Q: What chemical problem does this site on the Macrococcus ABC transporter ATP-binding protein pose for a minibinder?

A: It mixes aromatic and aliphatic side chains with charged ones, mostly lysines. A binder has to cover the oily surface while leaving those charges paired or in water. All structures and outcomes here are predictions, with no measured affinities behind them.

Q: The target sequence is: MIDVQGLSHRYGDKEVLEDINFHIDKHEKIGLIGRNGAGKSTLLKLMLNMEKIQKGTVTFNGESNKNEKWKASVSYLPEKFKLYQSMTPLENLKFFNGLIKKKFEYQDAEEVLNKVGLLDDKNTRINQFSKGMLQRLGIAITLMYDTEIIILDEPTSGLDPIGRKEILDLINLMKDKTILMSSHHYEEVKEVCSHVLLLDNKQINKMDMLTFEQQYLEVSR

The starting binder, our first template, is: MTKEEIIDRLDKYFKKYAPDMSKKDRQKRLDFFKDAAKDLTPDELKAFVEFFLNFVRAISRLFRER

What happens with D39E+L62F?

A: Binder D39, in helix 2, forms a salt bridge with target K82, while L62, in helix 3, has no lasting contact. The pair is predicted to be harmless, with no clear gain. E39 keeps the bridge and F62 finds no partner, so the chemistry hardly changes. The template stays.

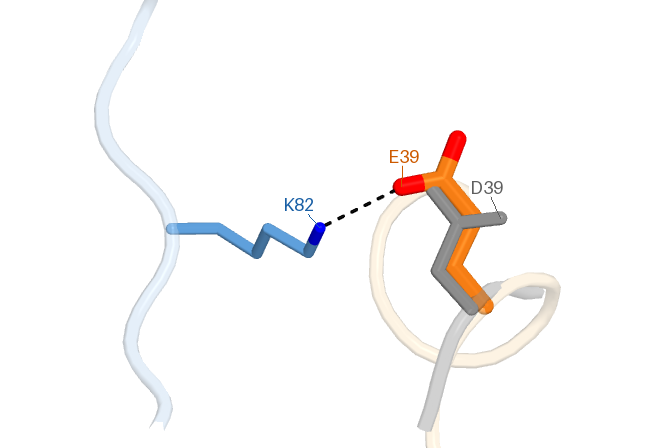
D39E beside target K82, with the old side chain gray, the new one orange and target residues blue. Only one of the repeated predictions is pictured each time, with dashes for its possible hydrogen bonds; the discussion ignores those that don't recur across predictions.

Q: What about A58L?

A: Binder A58, in helix 3, only grazes target K71 and A72. The modelled interaction is essentially unchanged. L58 reaches target Y145, but binder E50 loses its salt bridge to target K71 and binder R61 leaves target E68, perhaps cancelling the gain. The replacement is not kept.

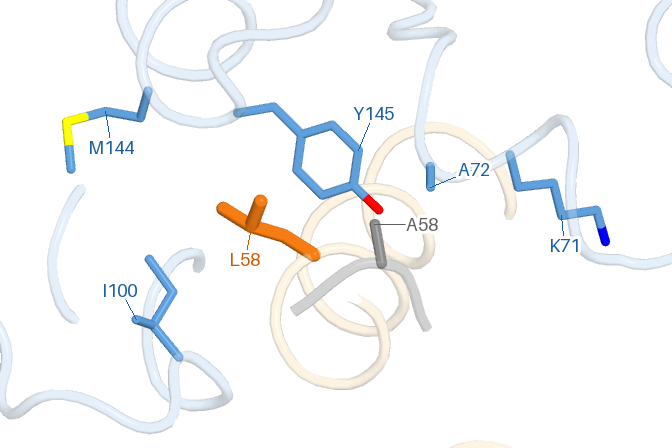
A58L near target K71, A72 and Y145.

Q: And A36S+R61H+L62F?

A: Binder A36, in helix 2, rests against target K82; R61, in helix 3, touches target E68; L62 is free. This candidate is computed to be neutral and is set aside. S36 still meets K82, while H61 and F62 hold nothing. Binder N54 gains target Y145 as binder R57 loses its bridge to E68, possibly an even trade.

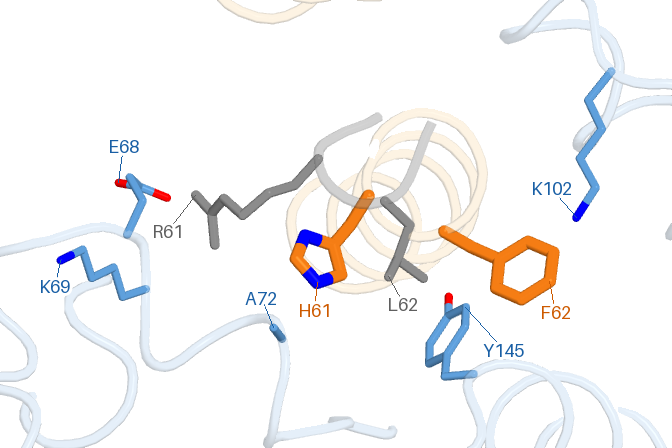
R61H and L62F near target E68, A72 and Y145.

Q: How does R29Y+N54I fare?

A: Binder R29, in helix 2, hydrogen-bonds to the backbone of target F95 and lies against F95 and L99. N54, in helix 3, skims target K71, V74 and Y76. The modelled interaction gets stronger, and this becomes the template. Y29 retains the backbone bond and F95 contact, while I54 settles against K71 and Y76. Binder Y13 also bonds to target E68, and binder K28 meets F95. Better nonpolar coverage may explain the gain, though neither replacement can be credited alone.

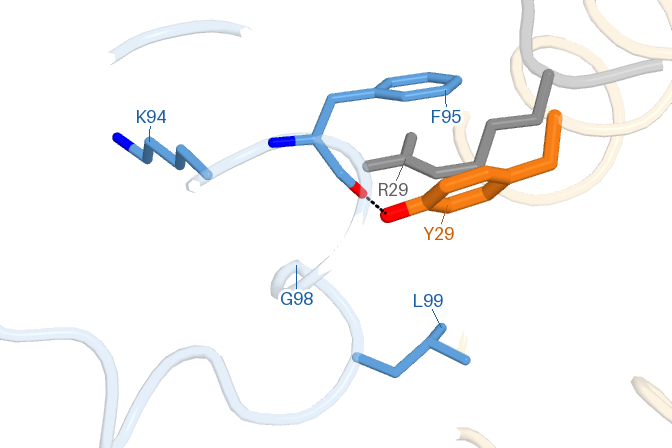
R29Y beside target F95, G98 and L99.

Q: What does Y29L+A36W do?

A: Binder Y29 supplies that bond to target F95, and A36 sits against target K82. The pair is predicted to be severely harmful and is dropped. No reliable binding arrangement emerges, so there are no new contacts to read. Leucine lacks the side-chain hydrogen bonding of arginine and tyrosine, and tryptophan may overfill a spot that accepts alanine or serine. Either could be responsible.

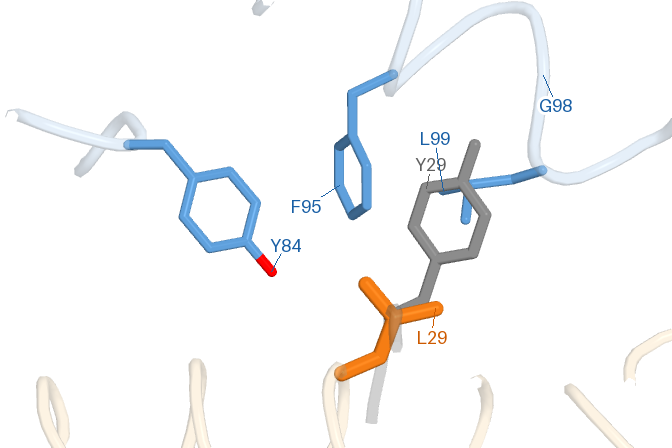
Y29L near target Y84, F95 and L99.

Q: What about L40G?

A: Binder L40, in the loop between helices 2 and 3, leans on target K82. The replacement is computed to be unfavorable, so leucine stays. Glycine loses that contact, and binder F48 and F51 both leave target F96, despite new contacts elsewhere. Leucine probably braces the turn that positions those rings.

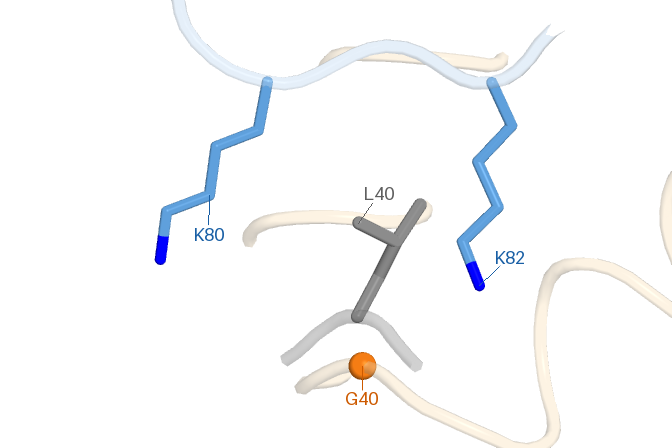
L40G near target K80 and K82.

Q: And A47I?

A: Binder A47, in helix 3, lies against target Y76. With isoleucine the modelled interaction gets weaker, and the template stands. I47 keeps Y76 and adds target K45, but binder K46 loses its packing and backbone hydrogen bond with target M50, and binder Y13 releases target E68. The branched side chain may nudge the helix out of place.

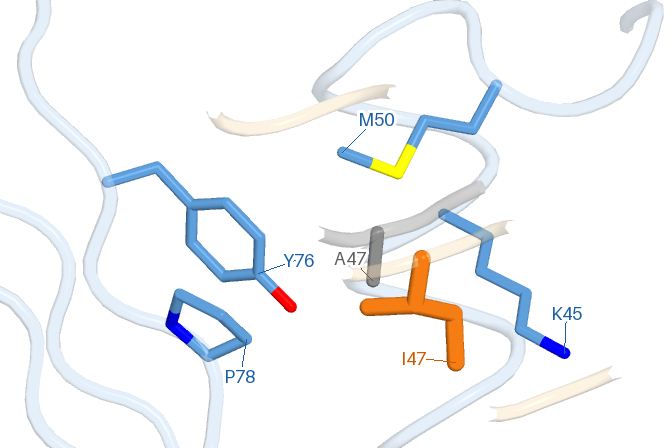
A47I among target K45, M50, Y76 and P78.

Q: How does Y17V+E44M+F48M fare?

A: Binder Y17, in helix 1, brushes target E68. In helix 3, E44 forms a salt bridge with target K80, and F48 nestles against target F81, K82 and F96. The combination is predicted to be harmful and is not adopted. V17 has no partner, M44 touches K80 without pairing its charge, and both M48 and binder F51 miss F96. Lost charge pairing and lost aromatic packing are both plausible causes.

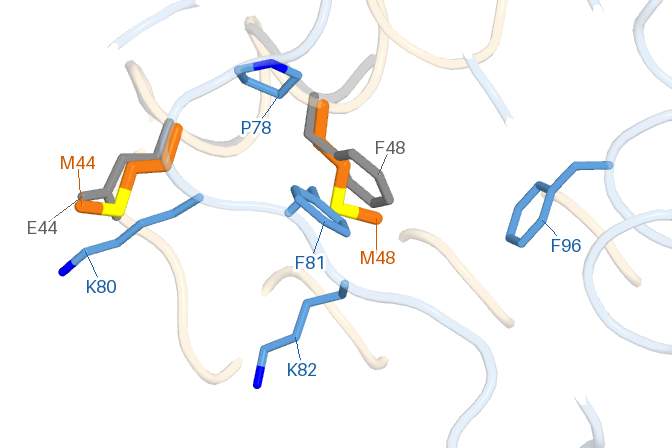
F48M and E44M near target K80, F81, K82 and F96.

Q: What happens with F32Y+L40V?

A: Binder F32, in helix 2, fits among target K82, L83, Y84, F95 and F96, while L40 touches K82. This candidate is computed to be highly unfavorable and is discarded. It has no dependable placement on the target. The added hydroxyl may be hard to bury in that pocket, or the shorter valine may support the loop poorly; the pair cannot separate these explanations.

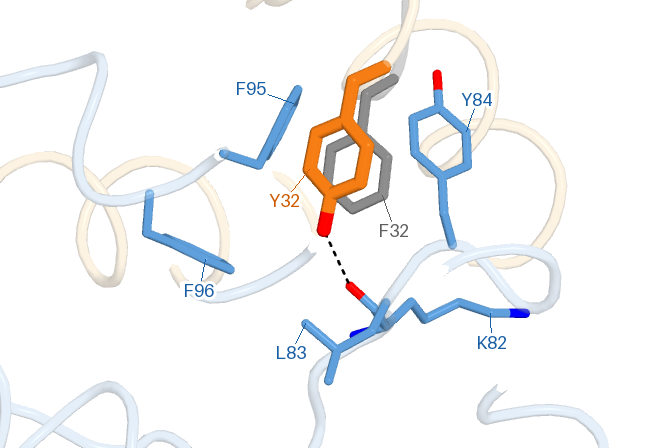
F32Y among target K82, L83, Y84, F95 and F96.

Q: What about D39Q?

A: Binder D39 pairs its charge with target K82. Glutamine is predicted to be harmless but no improvement, so aspartate remains. Q39 hydrogen-bonds to K82 and lies along it. Together with the glutamate candidate, this suggests a polar partner suffices here, charged or not.

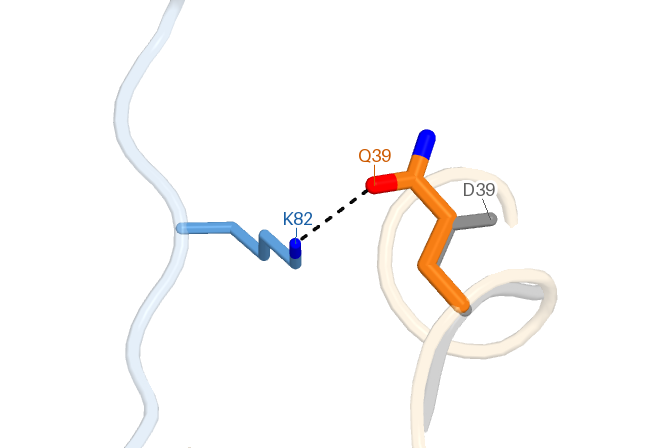
D39Q beside target K82.

Q: And E44K+R61K?

A: Binder E44 bridges to target K80, and R61 now just brushes target A72. The modelled interaction gets weaker, leaving the template as it is. K44 still touches K80 but cannot form the bridge. K61 reaches target E68, while binder Y13 loses that residue and binder A47 leaves target Y76. Both candidates that remove the acid at 44 fare worse, which hints that it helps, although each carries other replacements.

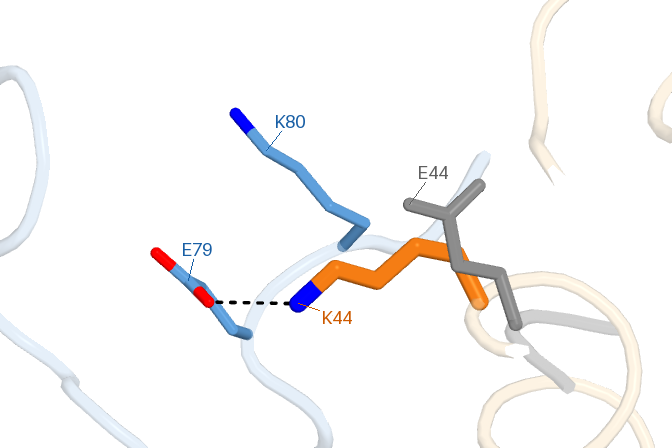
E44K near target E79 and K80.

Q: What does F48K+R57P do?

A: Binder F48 contacts target F81, K82 and F96. R57, also in helix 3, lies along target E68 and K71 and hydrogen-bonds to the E68 backbone. The pair is predicted to be very harmful and is rejected. The complex cannot be modelled with confidence. Lysine would put a charge among aromatic rings and beside another lysine, while proline tends to break helices, so either might be enough.

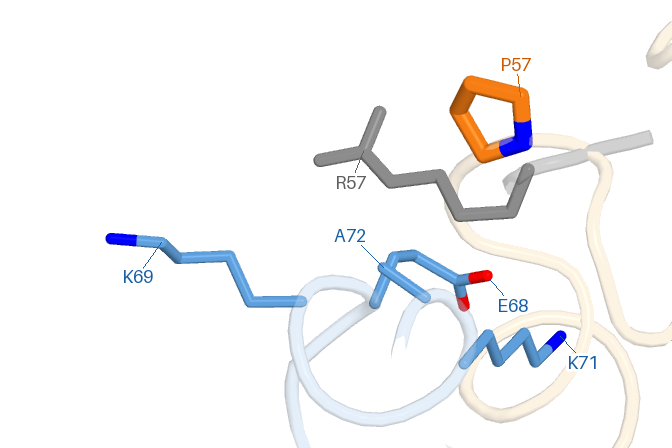
R57P, overlaid on the template's pose, near target E68, K71 and A72.

Q: How does K28R+F55K+S60M fare?

A: Binder K28, in helix 2, touches target F95. In helix 3, F55 lies against target F96, N97, I100 and Y145, while S60 has no regular partner. The set is computed to be favorable and becomes the template. R28 only skims target M87 and F95, K55 meets target T142 and Y145, M60 stays free, and binder Y13 loses its bond to target E68. These contacts do not explain the gain, and no single replacement can claim it.

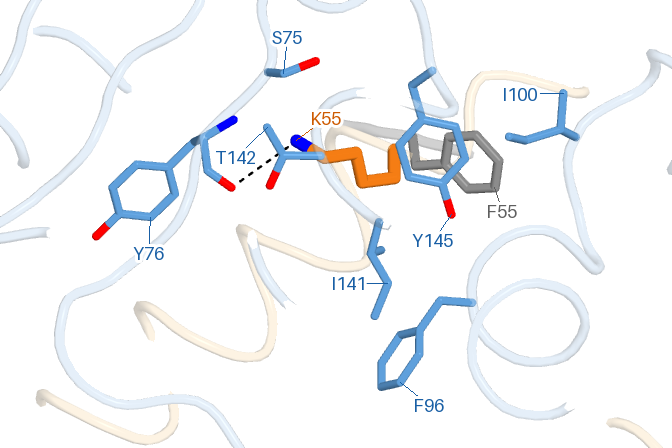
F55K among target F96, I100, I141, T142 and Y145.

Q: What about I59L?

A: In this template, binder I59 in helix 3 makes no persistent contact. Leucine is predicted to be helpful and is carried forward. L59 reaches target L99 and Y145, while binder K55 gives up Y145 and binder A47 gains target M50. Leucine branches farther from the backbone, which probably lets it reach this oily patch and also suits a helix.

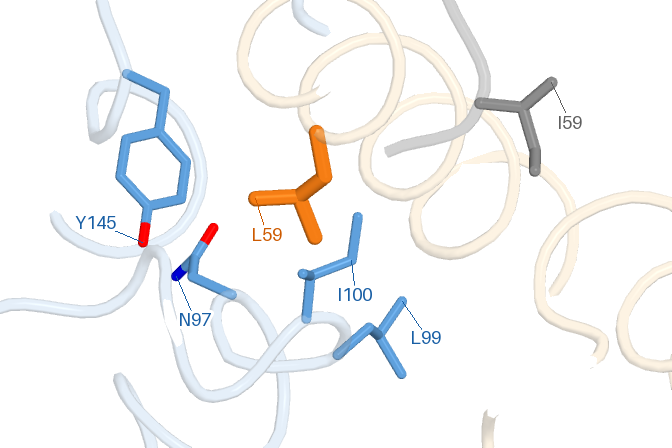
I59L near target L99, I100 and Y145, with the old binder overlaid on the new pose.

Q: And F63L?

A: Binder F63, near the end of helix 3, rests on target I100 and K103. The modelled interaction gets weaker, so phenylalanine is retained. L63 holds neither residue, binder A47 leaves target M50, and binder K55 shifts its backbone hydrogen bond from target I141 to K71. Leucine seems too small to anchor this end of the helix.

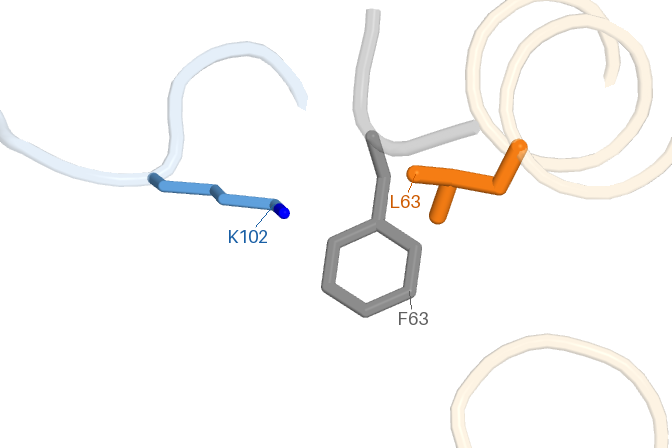
F63L near target K102, with the old binder overlaid on the new pose.

Q: Which design comes out best overall?

A: The one carrying K28R+R29Y+N54I+F55K+I59L+S60M. Its modelled interaction is much stronger than the starting binder's, and its interface is predicted with confidence.

Its sequence is: MTKEEIIDRLDKYFKKYAPDMSKKDRQRYLDFFKDAAKDLTPDELKAFVEFFLIKVRALMRLFRER

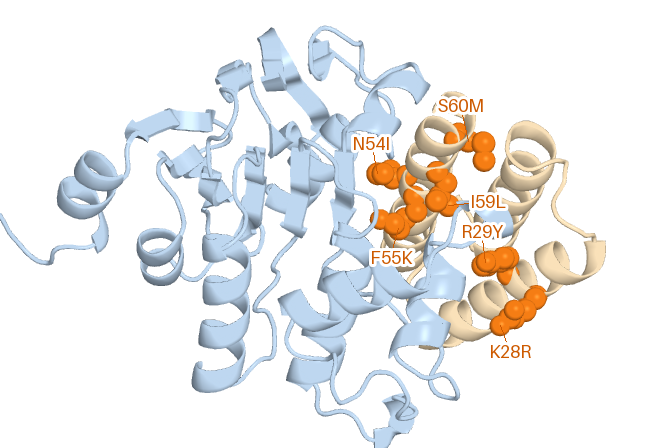
The final complex, with the target pale blue, the binder pale orange and side chains that differ from the start as orange spheres.

Q: What does this target want from a binder?

A: The predictions favor an aromatic core, with binder F32, F48, F51 and F52 gathered around target F96 and its neighbors. They favor extending that nonpolar surface with binder L59 against target L99 and Y145 and binder F63 against target I100, while L40 supports the loop. Binder I54 beside target Y76 and binder K55, which bonds to the backbone of target I141 and T142, belong to favorable combinations, though their separate contributions are unknown.

At the rim, the predictions favor a hydrogen-bond donor at binder 29 for the target F95 backbone, a polar residue at 39 for target K82, and probably an acid at 44 for target K80. Binder 47 is better left small, and probably 36 too.

The clearest things to avoid are glycine at binder 40, isoleucine at 47 and leucine at 63. A hydroxyl at 32, a charge at 48 and proline within helix 3 are also suspect, though each appears only alongside another replacement.